# Nanobody replacements against ribosomal processing cysteine protease Prp

The target is ribosomal processing cysteine protease Prp from unclassified Candidatus Arthromitus.

Target sequence: MINVELIYNEDKLFGFKVYGHSGYDVSGRDIVCAAVSSVTQSVIVGLDKVICNKFYLRIDNKKPLIHVDVSNYNEEDMEKAQILLQTFKYTLKELVDEYKDYVKIEMKEDKKDEI

Starting nanobody, numbered sequentially like the target: QVQLQESGGGLVQPGGSLRLSCSASGSDVTIVAMGWYRQALGKQRELVANIFGGRSTNYIDSVKGRFTISRDNAKNMVYLQMNSLKPEDTAVYFCNAIPGYNSDTGRNEEYWGQGTQVTVSS

Co-folded model of the target and the binder:
């Protein structure tokens, strides 16, 4: 099972985690793993090359895990990031609908500051 | 260049508490994330907790509810409050700071402290 955690506060996405194995097929033939990886890499490229490299990325090859956080973005860049992150969310929802035994999405509320 | 120095490690009994501190000094560089990692004897270094620019936090499951990461911007300090300590928390704890992603290397730029020993035993 590939696990996708979307990290949000109110209506804004601040990041995501992608981890685990789909179990759909063996390495090199797993189209579910390839689809999720391609969509995830597209977002990372967009954040880095189109918006601003002042974001967090961690890759742990053992889980495997990809963790992205954009909460350091200013207001202008955060608005741009919402286009990428919302596209990511809806694209992955369509993969879940097609491959529900192999991919799941959870919404995780970000802990807000004690305002 | 950012220099990180950990402190607050020591010997404590099971169920006890420690507060780790990490001071940052050096060049005027924006830091997008800070974290604590630990390395037990004979084990690989593992993430314990992160704190990000928007104050969101991330913890591994084994420390959730027991450890709290926080920071004090006025003092350039990051803290790890460790409560209900267990023998399995025994490790060297390292502070980590990340100014951002580096597309040339495909990795974050990272700064590391020298580590502080935490020992939990009766």
């Amino acid at each position: 099972m590939i696990n996708v955690e979307l990290i949000y506060n109110e209506d804004k996405l601040f990041g995501f985690k992608v981890y685990g194995h789909s179990g759909y097929d063996v390495s090199g033939r797993d189209i579910v793993c390839a689809a999720v990886s391609s969509v995830t890499q597209s977002v990372i490229v967009g954040l880095d090359k189109v918006i601003c490299n002042k974001f967090y990325l961690r890759i742990d090859n053992k889980k495997p895990l990809i963790h992205v956080d954009v909460s350091n973005y200013n207001e202008e860049d955060m608005e741009k990031a919402q286009i990428l992150l919302q596209t990511f969310k809806y694209t992955l929802k369509e993969l879940v609908d097609e491959y529900k035994d192999y991919v799941k999405i959870e919404m995780k509320e970000d802990k807000k500051d004690e305002i | 260049q950012v220099q990180l120095q950990e402190s607050g490690g020591g010997l404590v009994q099971p169920g006890g508490s420690l507060r780790l501190s990490c001071s940052a000094s050096g060049s005027d560089v924006t830091i997008v994330a800070m974290g604590w990692y630990r390395q037990a004897l004979g084990k690989q270094r593992e993430l314990v907790a992160n704190i990000f620019g928007g104050r969101s936090t991330n913890y591994i499951d084994s420390v959730k509810g027991r450890f709290t990461i926080s920071r004090d911007n006025a003092k350039n300090m990051v803290y790890l409050q460790m409560n209900s300590l267990k023998p399995e928390d025994t490790a060297v704890y390292f502070c980590n700071a990340i100014p951002g992603y580096n597309s040339d290397t495909g990795r974050n730029e990272e700064y590391w402290g020298q580590g502080t020993q935490v020992t939990v035993s009766s």

All structures and binding outcomes here are computed predictions, not experimental measurements.

## Ala33 to Ile and Gly53 to Leu

The starting nanobody is the first reference. Its Ala33 (CDR1) packs against target Tyr56, while Gly53 (CDR2) grazes target Ser71 and Asn72. The predicted binding outlook is strongly negative. No reliable pose emerges, perhaps because one or both larger side chains crowd the interface.

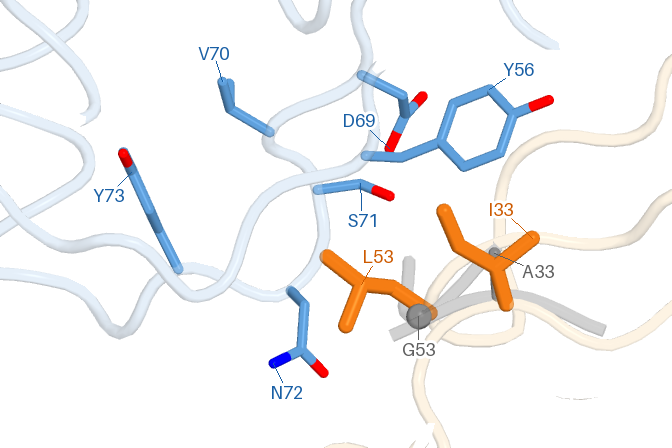
Ala33 to Ile and Gly53 to Leu, overlaid on the reference pose near target Tyr56, Ser71 and Asn72, with old side chains gray, new ones orange and target residues blue. Throughout, dashed lines are the polar contacts of just the one model drawn; only those that persist from model to model count as bonds in the text.

## Arg55 to Tyr and Ser56 to Arg

In CDR2, Arg55 forms a salt bridge with target Asp113, and Ser56 hydrogen-bonds to target Asp69. The mutant is predicted to roughly match the reference, which stays. Tyr55 lies against target Lys112, and Arg56 pairs with target Asp69 and Asp110. Losses, including Val32's packing on target Tyr56, may offset these gains.

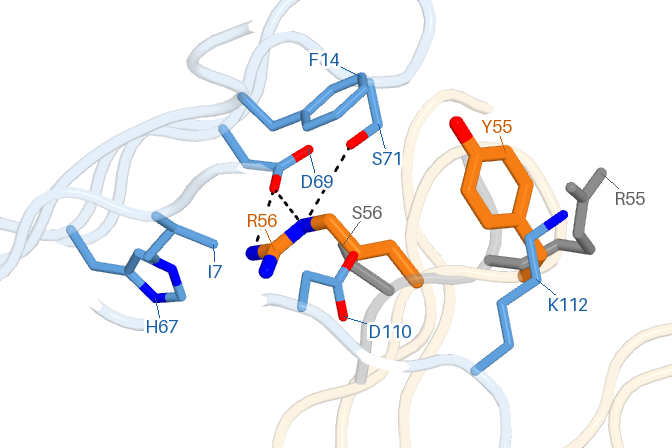
Arg55 to Tyr and Ser56 to Arg near target Asp69, Asp110 and Lys112.

## Phe52 to Asn and Ile98 to Leu

Phe52 (CDR2) rests on target Tyr56, His67 and Asp69, and Ile98 (CDR3) also meets that tyrosine. Grafting in both replacements greatly loosens the predicted grip. No dependable pose remains. Either change could disturb the nonpolar packing around target Tyr56.

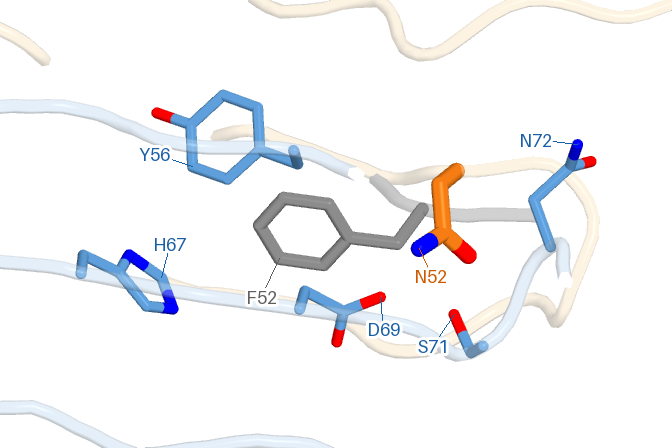
Phe52 to Asn, overlaid on the reference pose near target Tyr56, His67 and Asp69.

## Ile98 to Val and Glu109 to Pro

Ile98 contacts target Tyr56, whereas Glu109, also in CDR3, has no lasting partner. The computed outlook is positive, and this mutant becomes the reference.

Val98 keeps the tyrosine contact, and Pro109 stays clear of the target. Binder Asn108 gains a hydrogen bond to the backbone of target Phe55, while binder Asn50 loses its bond to target Tyr56. A snugger valine or a proline-stiffened loop could be responsible.

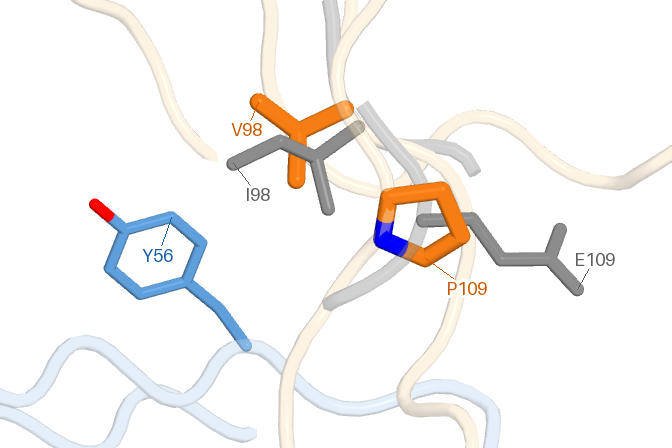
Ile98 to Val and Glu109 to Pro, with target Tyr56.

## Tyr101 to Arg

Tyr101 (CDR3) packs against target Asp48, Phe55 and Leu57, and forms backbone hydrogen bonds with target Asn53 and Phe55. The mutant is predicted to bind far worse than the reference and has no credible pose. Despite the nearby aspartate, a flexible, charged side chain probably suits this largely nonpolar patch poorly.

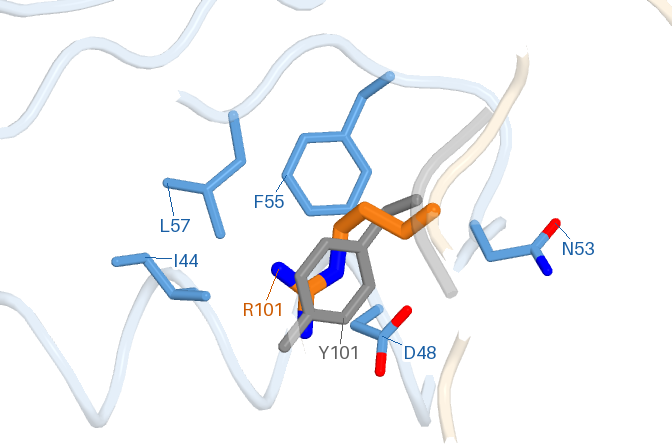
Tyr101 to Arg near target Ile44, Asp48, Phe55 and Leu57.

## Val32 to Pro and Gly100 to Leu

Val32 (CDR1) sits against target Lys54, Tyr56 and Asn72, and Gly100 (CDR3) skims the target's Asn53–Phe55 loop. Together, the replacements sharply weaken the modelled grip, leaving no trustworthy pose. Proline may distort CDR1, or leucine may fit badly against the loop.

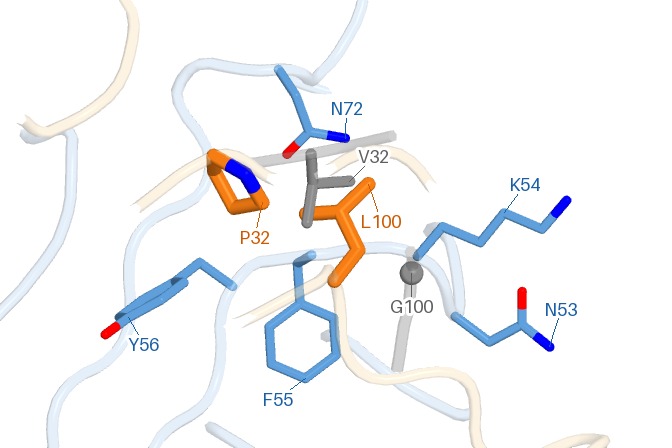
Val32 to Pro and Gly100 to Leu near target Asn53, Lys54 and Tyr56.

## Gly53 to Pro and Tyr101 to His

Gly53 lightly touches target Ser71 and Asn72, while Tyr101 covers target Phe55 and Leu57. The predicted outlook is very poor, with no convincing pose. Proline restricts the backbone and histidine offers less nonpolar surface, so either might be at fault.

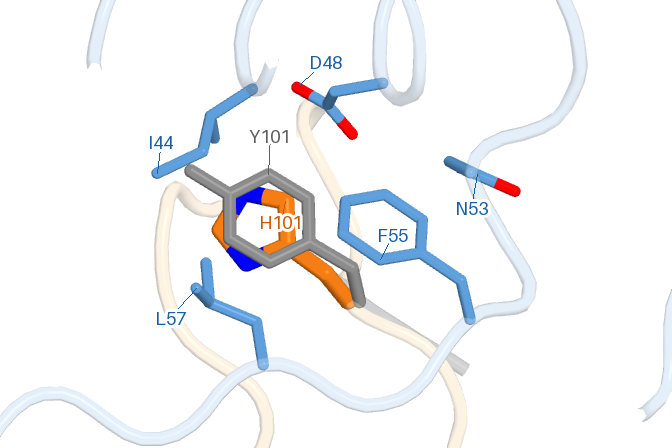
Tyr101 to His near target Asp48, Phe55 and Leu57.

## Asn58 to Ser and Tyr101 to Ile

In the current reference, Asn58 (CDR2) only brushes target Lys17 and His67, and Tyr101 spans target Asp48, Phe55 and Leu57. Predicted binding falls below that of the reference.

Ser58 grazes only the lysine. Ile101 still packs on target Phe55 and Leu57 but loses contact with target Asp48 and the backbone bond to Phe55. A shorter hydrophobic residue may fill this site only partly, though the serine could also contribute.

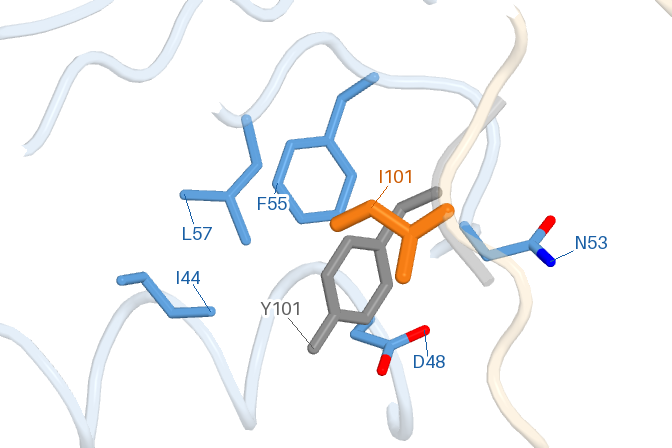
Tyr101 to Ile near target Asp48, Phe55 and Leu57.

## Gly100 to Asn

Gly100 makes only glancing contact with target Asn53, Lys54 and Phe55. Introducing asparagine tightens the predicted grip, and the mutant becomes the reference.

Asn100 packs against target Asn53 and Lys54, although binder Thr30 loses its contact with that lysine. A modest polar side chain plausibly fills space beside this polar loop.

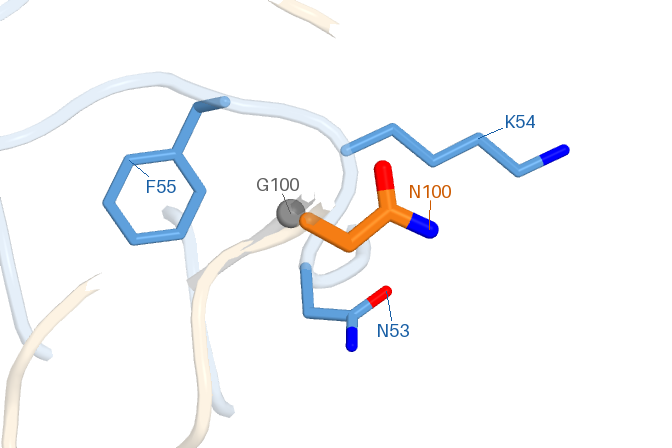
Gly100 to Asn beside target Asn53, Lys54 and Phe55.

## Tyr101 to His and Asn108 to Tyr

Tyr101 lies against target Asp48, Asn53, Phe55 and Leu57, and Asn108 (CDR3) hydrogen-bonds to the backbone of the last two. The computed outlook is strongly unfavorable, and no reliable pose is found. Both replacements alter residues holding the same target segment, so their effects cannot be separated.

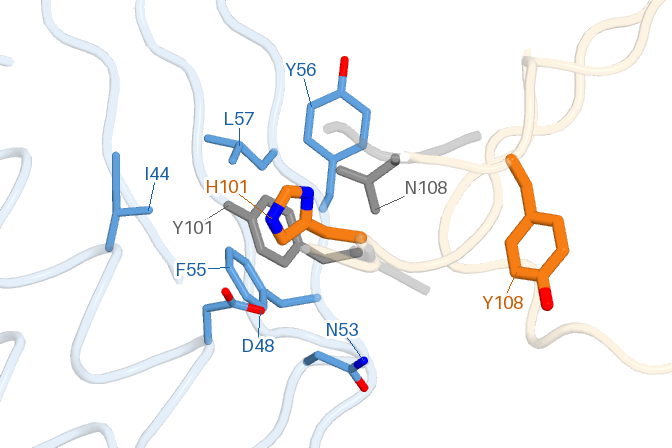
Tyr101 to His and Asn108 to Tyr near target Asp48, Phe55 and Leu57.

## Gly53 to Gln and Asn108 to Phe

Gly53 borders target Ser71 and Asn72, while Asn108 binds the target backbone at Phe55 and Leu57. This mutant is predicted to fare far worse than the reference, without a settled pose. Crowding at position 53 and lost hydrogen bonding at position 108 are both possible causes.

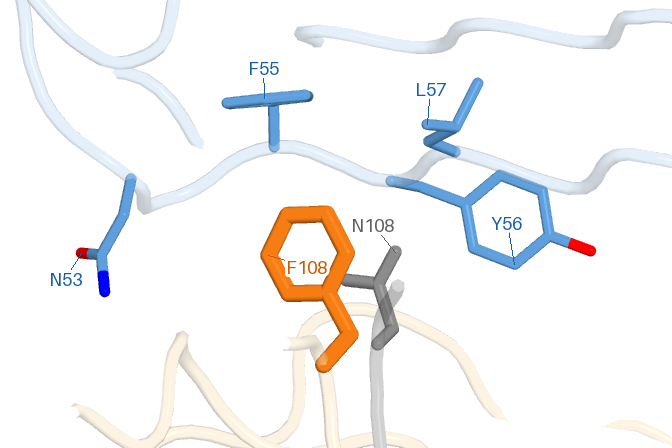
Asn108 to Phe, overlaid on the reference pose near target Phe55, Tyr56 and Leu57.

## Asn108 to Phe

Here the only residue changed is Asn108, the partner of the target backbone at Phe55 and Leu57. Grafting in phenylalanine greatly loosens the predicted grip and leaves no dependable pose.

This replacement alone is therefore enough to account for the previous result. An asparagine amide can donate and accept hydrogen bonds along an exposed backbone, which a bulky phenyl ring presumably cannot replace.

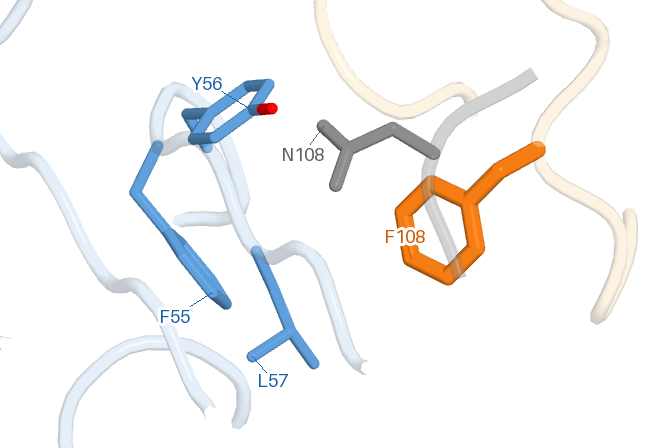
Asn108 to Phe alone, overlaid on the reference pose near target Phe55 and Leu57.

## Val32 to Thr

Val32 packs against target Lys54, Tyr56 and Asn72. The modelled binding outlook is negative. Thr32 only brushes those residues and target Phe55. Threonine resembles valine in shape but swaps a methyl for a hydroxyl, suggesting that nonpolar character matters here.

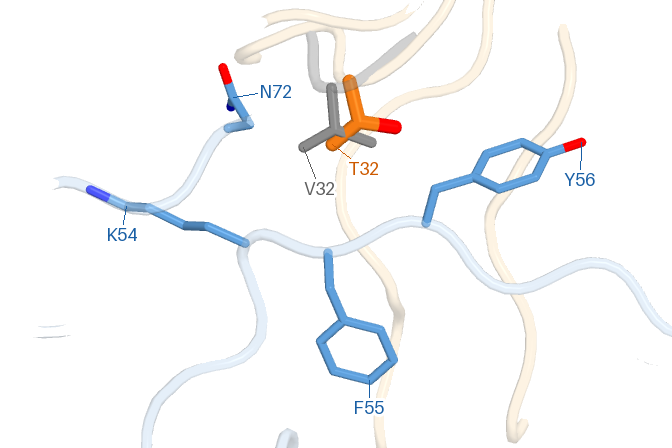
Val32 to Thr near target Lys54, Phe55, Tyr56 and Asn72.

## Val32 to Thr and Ser103 to Lys

Val32 contacts target Lys54, Tyr56 and Asn72, and Ser103 (CDR3) hydrogen-bonds to Asp48 on a target helix. Predicted binding drops far below that of the reference.

Thr32 again touches only lightly, and Lys103 rests against the aspartate without a hydrogen bond or salt bridge. The drop exceeds that for threonine alone, implicating the lysine, which is perhaps too long to pair with this carboxylate.

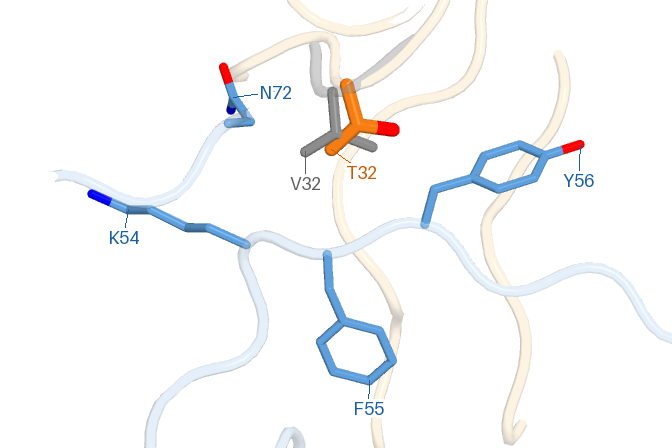
Val32 to Thr near target Lys54, Tyr56 and Asn72.

## Phe52 to Ile

Phe52 lies across target Tyr56, His67 and Asp69. Substituting isoleucine improves the predicted grip, giving a new reference.

Ile52 keeps the contacts with target Tyr56 and Asp69 but gives up His67. A compact hydrophobic side chain may sit more comfortably on these target strands than a ring, even though it touches less.

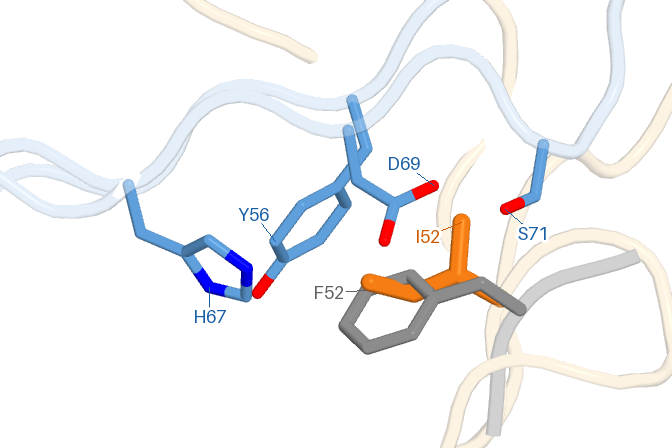
Phe52 to Ile near target Tyr56, His67 and Asp69.

## Gly54 to Glu and Asp104 to Glu

Neither Gly54 (CDR2) nor Asp104 (CDR3) has a steady target contact in the reference. The predicted outlook is favorable, and both replacements are carried forward. Neither glutamate finds a lasting partner, so the contacts do not explain the gain.

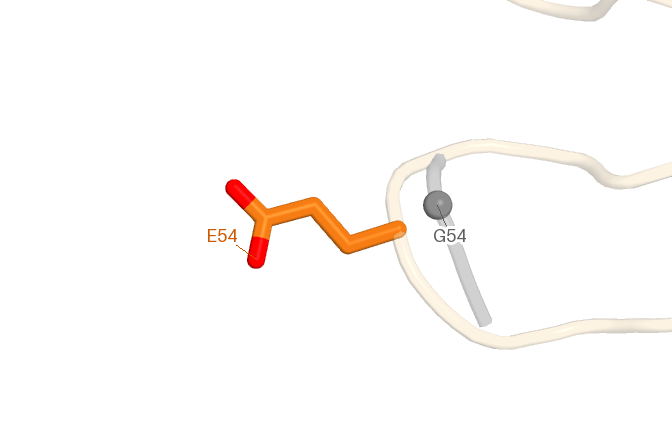
Gly54 to Glu, with no target residue close enough to draw.

## Gly53 to Asn

Gly53 just reaches target Ser71 and Asn72. The mutant is computed to bind worse than the reference.

The binder's new asparagine packs on both and hydrogen-bonds to the backbone of target Ser71. However, binder Ser56 switches from target Asp69 to Asp110, and binder Val32 loses target Lys54. Making room for a side chain seems to shift the neighbors, consistent with the poor predictions for the paired mutants carrying Leu, Pro or Gln here.

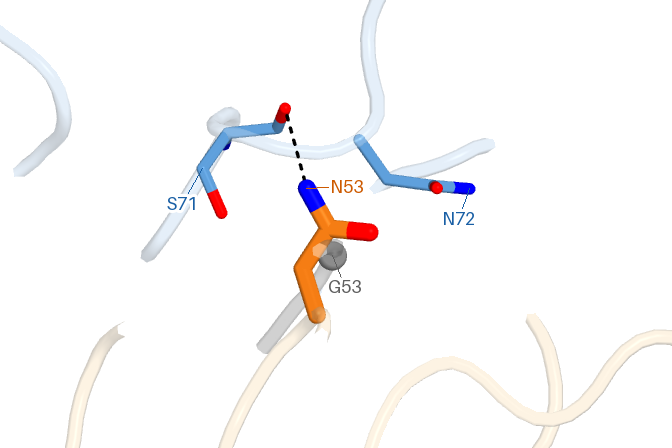
Gly53 to Asn beside target Ser71 and Asn72.

## Ile52 to Phe

Ile52 packs against target Tyr56 and Asp69. Restoring phenylalanine loosens the predicted grip.

The ring regains target His67, but binder Asn50, Ser56 and Asn58 lose their hydrogen bonds to target Tyr56, Asp69 and Lys17, respectively. Isoleucine's advantage may lie in letting these polar neighbors reach their partners.

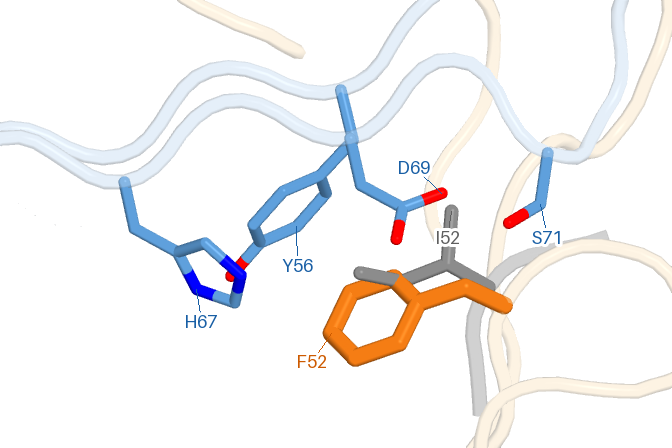
Ile52 to Phe near target Tyr56, His67 and Asp69.

## Asn100 to Gly

Asn100 rests against target Asn53 and Lys54. The predicted outlook is negative, so the reference stays.

Gly100 merely skims the target loop. Binder Thr30 regains target Lys54, but binder Ser103 loses its hydrogen bond to target Asp48. The asparagine may therefore help position CDR3 as well as supply packing.

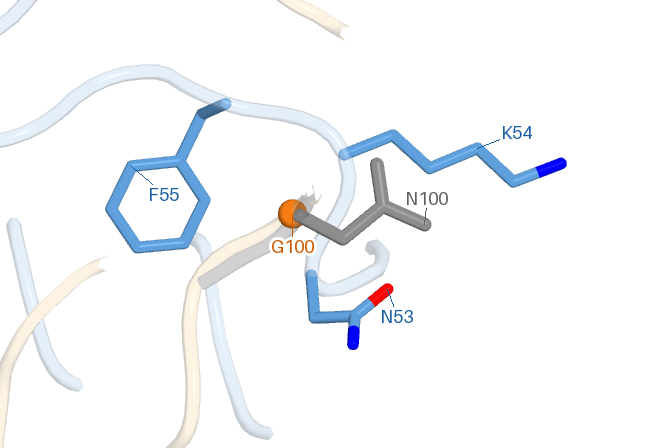
Asn100 to Gly beside target Asn53, Lys54 and Phe55.

## What this target wants from a binder

The best design carries Phe52 to Ile, Gly54 to Glu, Ile98 to Val, Gly100 to Asn, Asp104 to Glu and Glu109 to Pro. It is predicted to bind far better than the starting nanobody, with a confidently modelled interface.

Final sequence: QVQLQESGGGLVQPGGSLRLSCSASGSDVTIVAMGWYRQALGKQRELVANIIGERSTNYIDSVKGRFTISRDNAKNMVYLQMNSLKPEDTAVYFCNAVPNYNSETGRNPEYWGQGTQVTVSS

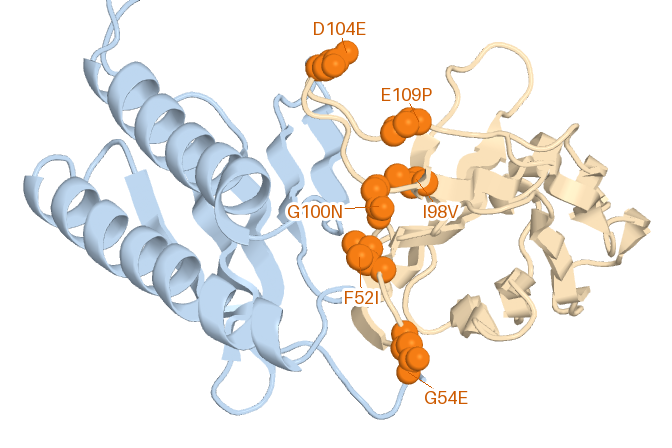
The final complex, with the target pale blue, the binder pale orange and side chains that differ from the start as orange spheres.

The predictions favor compact nonpolar side chains around target Tyr56, supplied by binder Val32, Ala33, Ile52 and Val98. In CDR3, they favor Tyr101 against target Ile44, Asp48, Phe55 and Leu57, supported by modest polar residues: Asn100 against target Asn53 and Lys54, Ser103 bonded to target Asp48, and Asn108 bonded to the target backbone.

The binder's Asn50, Ser56 and Asn58 add hydrogen bonds to target Tyr56, Asp69 and Lys17, and its Arg55 pairs with target Asp110. Positions 55 and 56 tolerate at least one alternative combination. Framework Gln44 bonds to target Lys62 but is untested, and the individual value of Glu54, Val98, Glu104 and Pro109 remains unresolved.

The predictions argue against a side chain at binder position 53, threonine at 32, arginine at 101, lysine at 103 and aromatic rings at 52 or 108. They favor residues that fit while preserving their neighbors' hydrogen bonds over those that simply touch more of the target.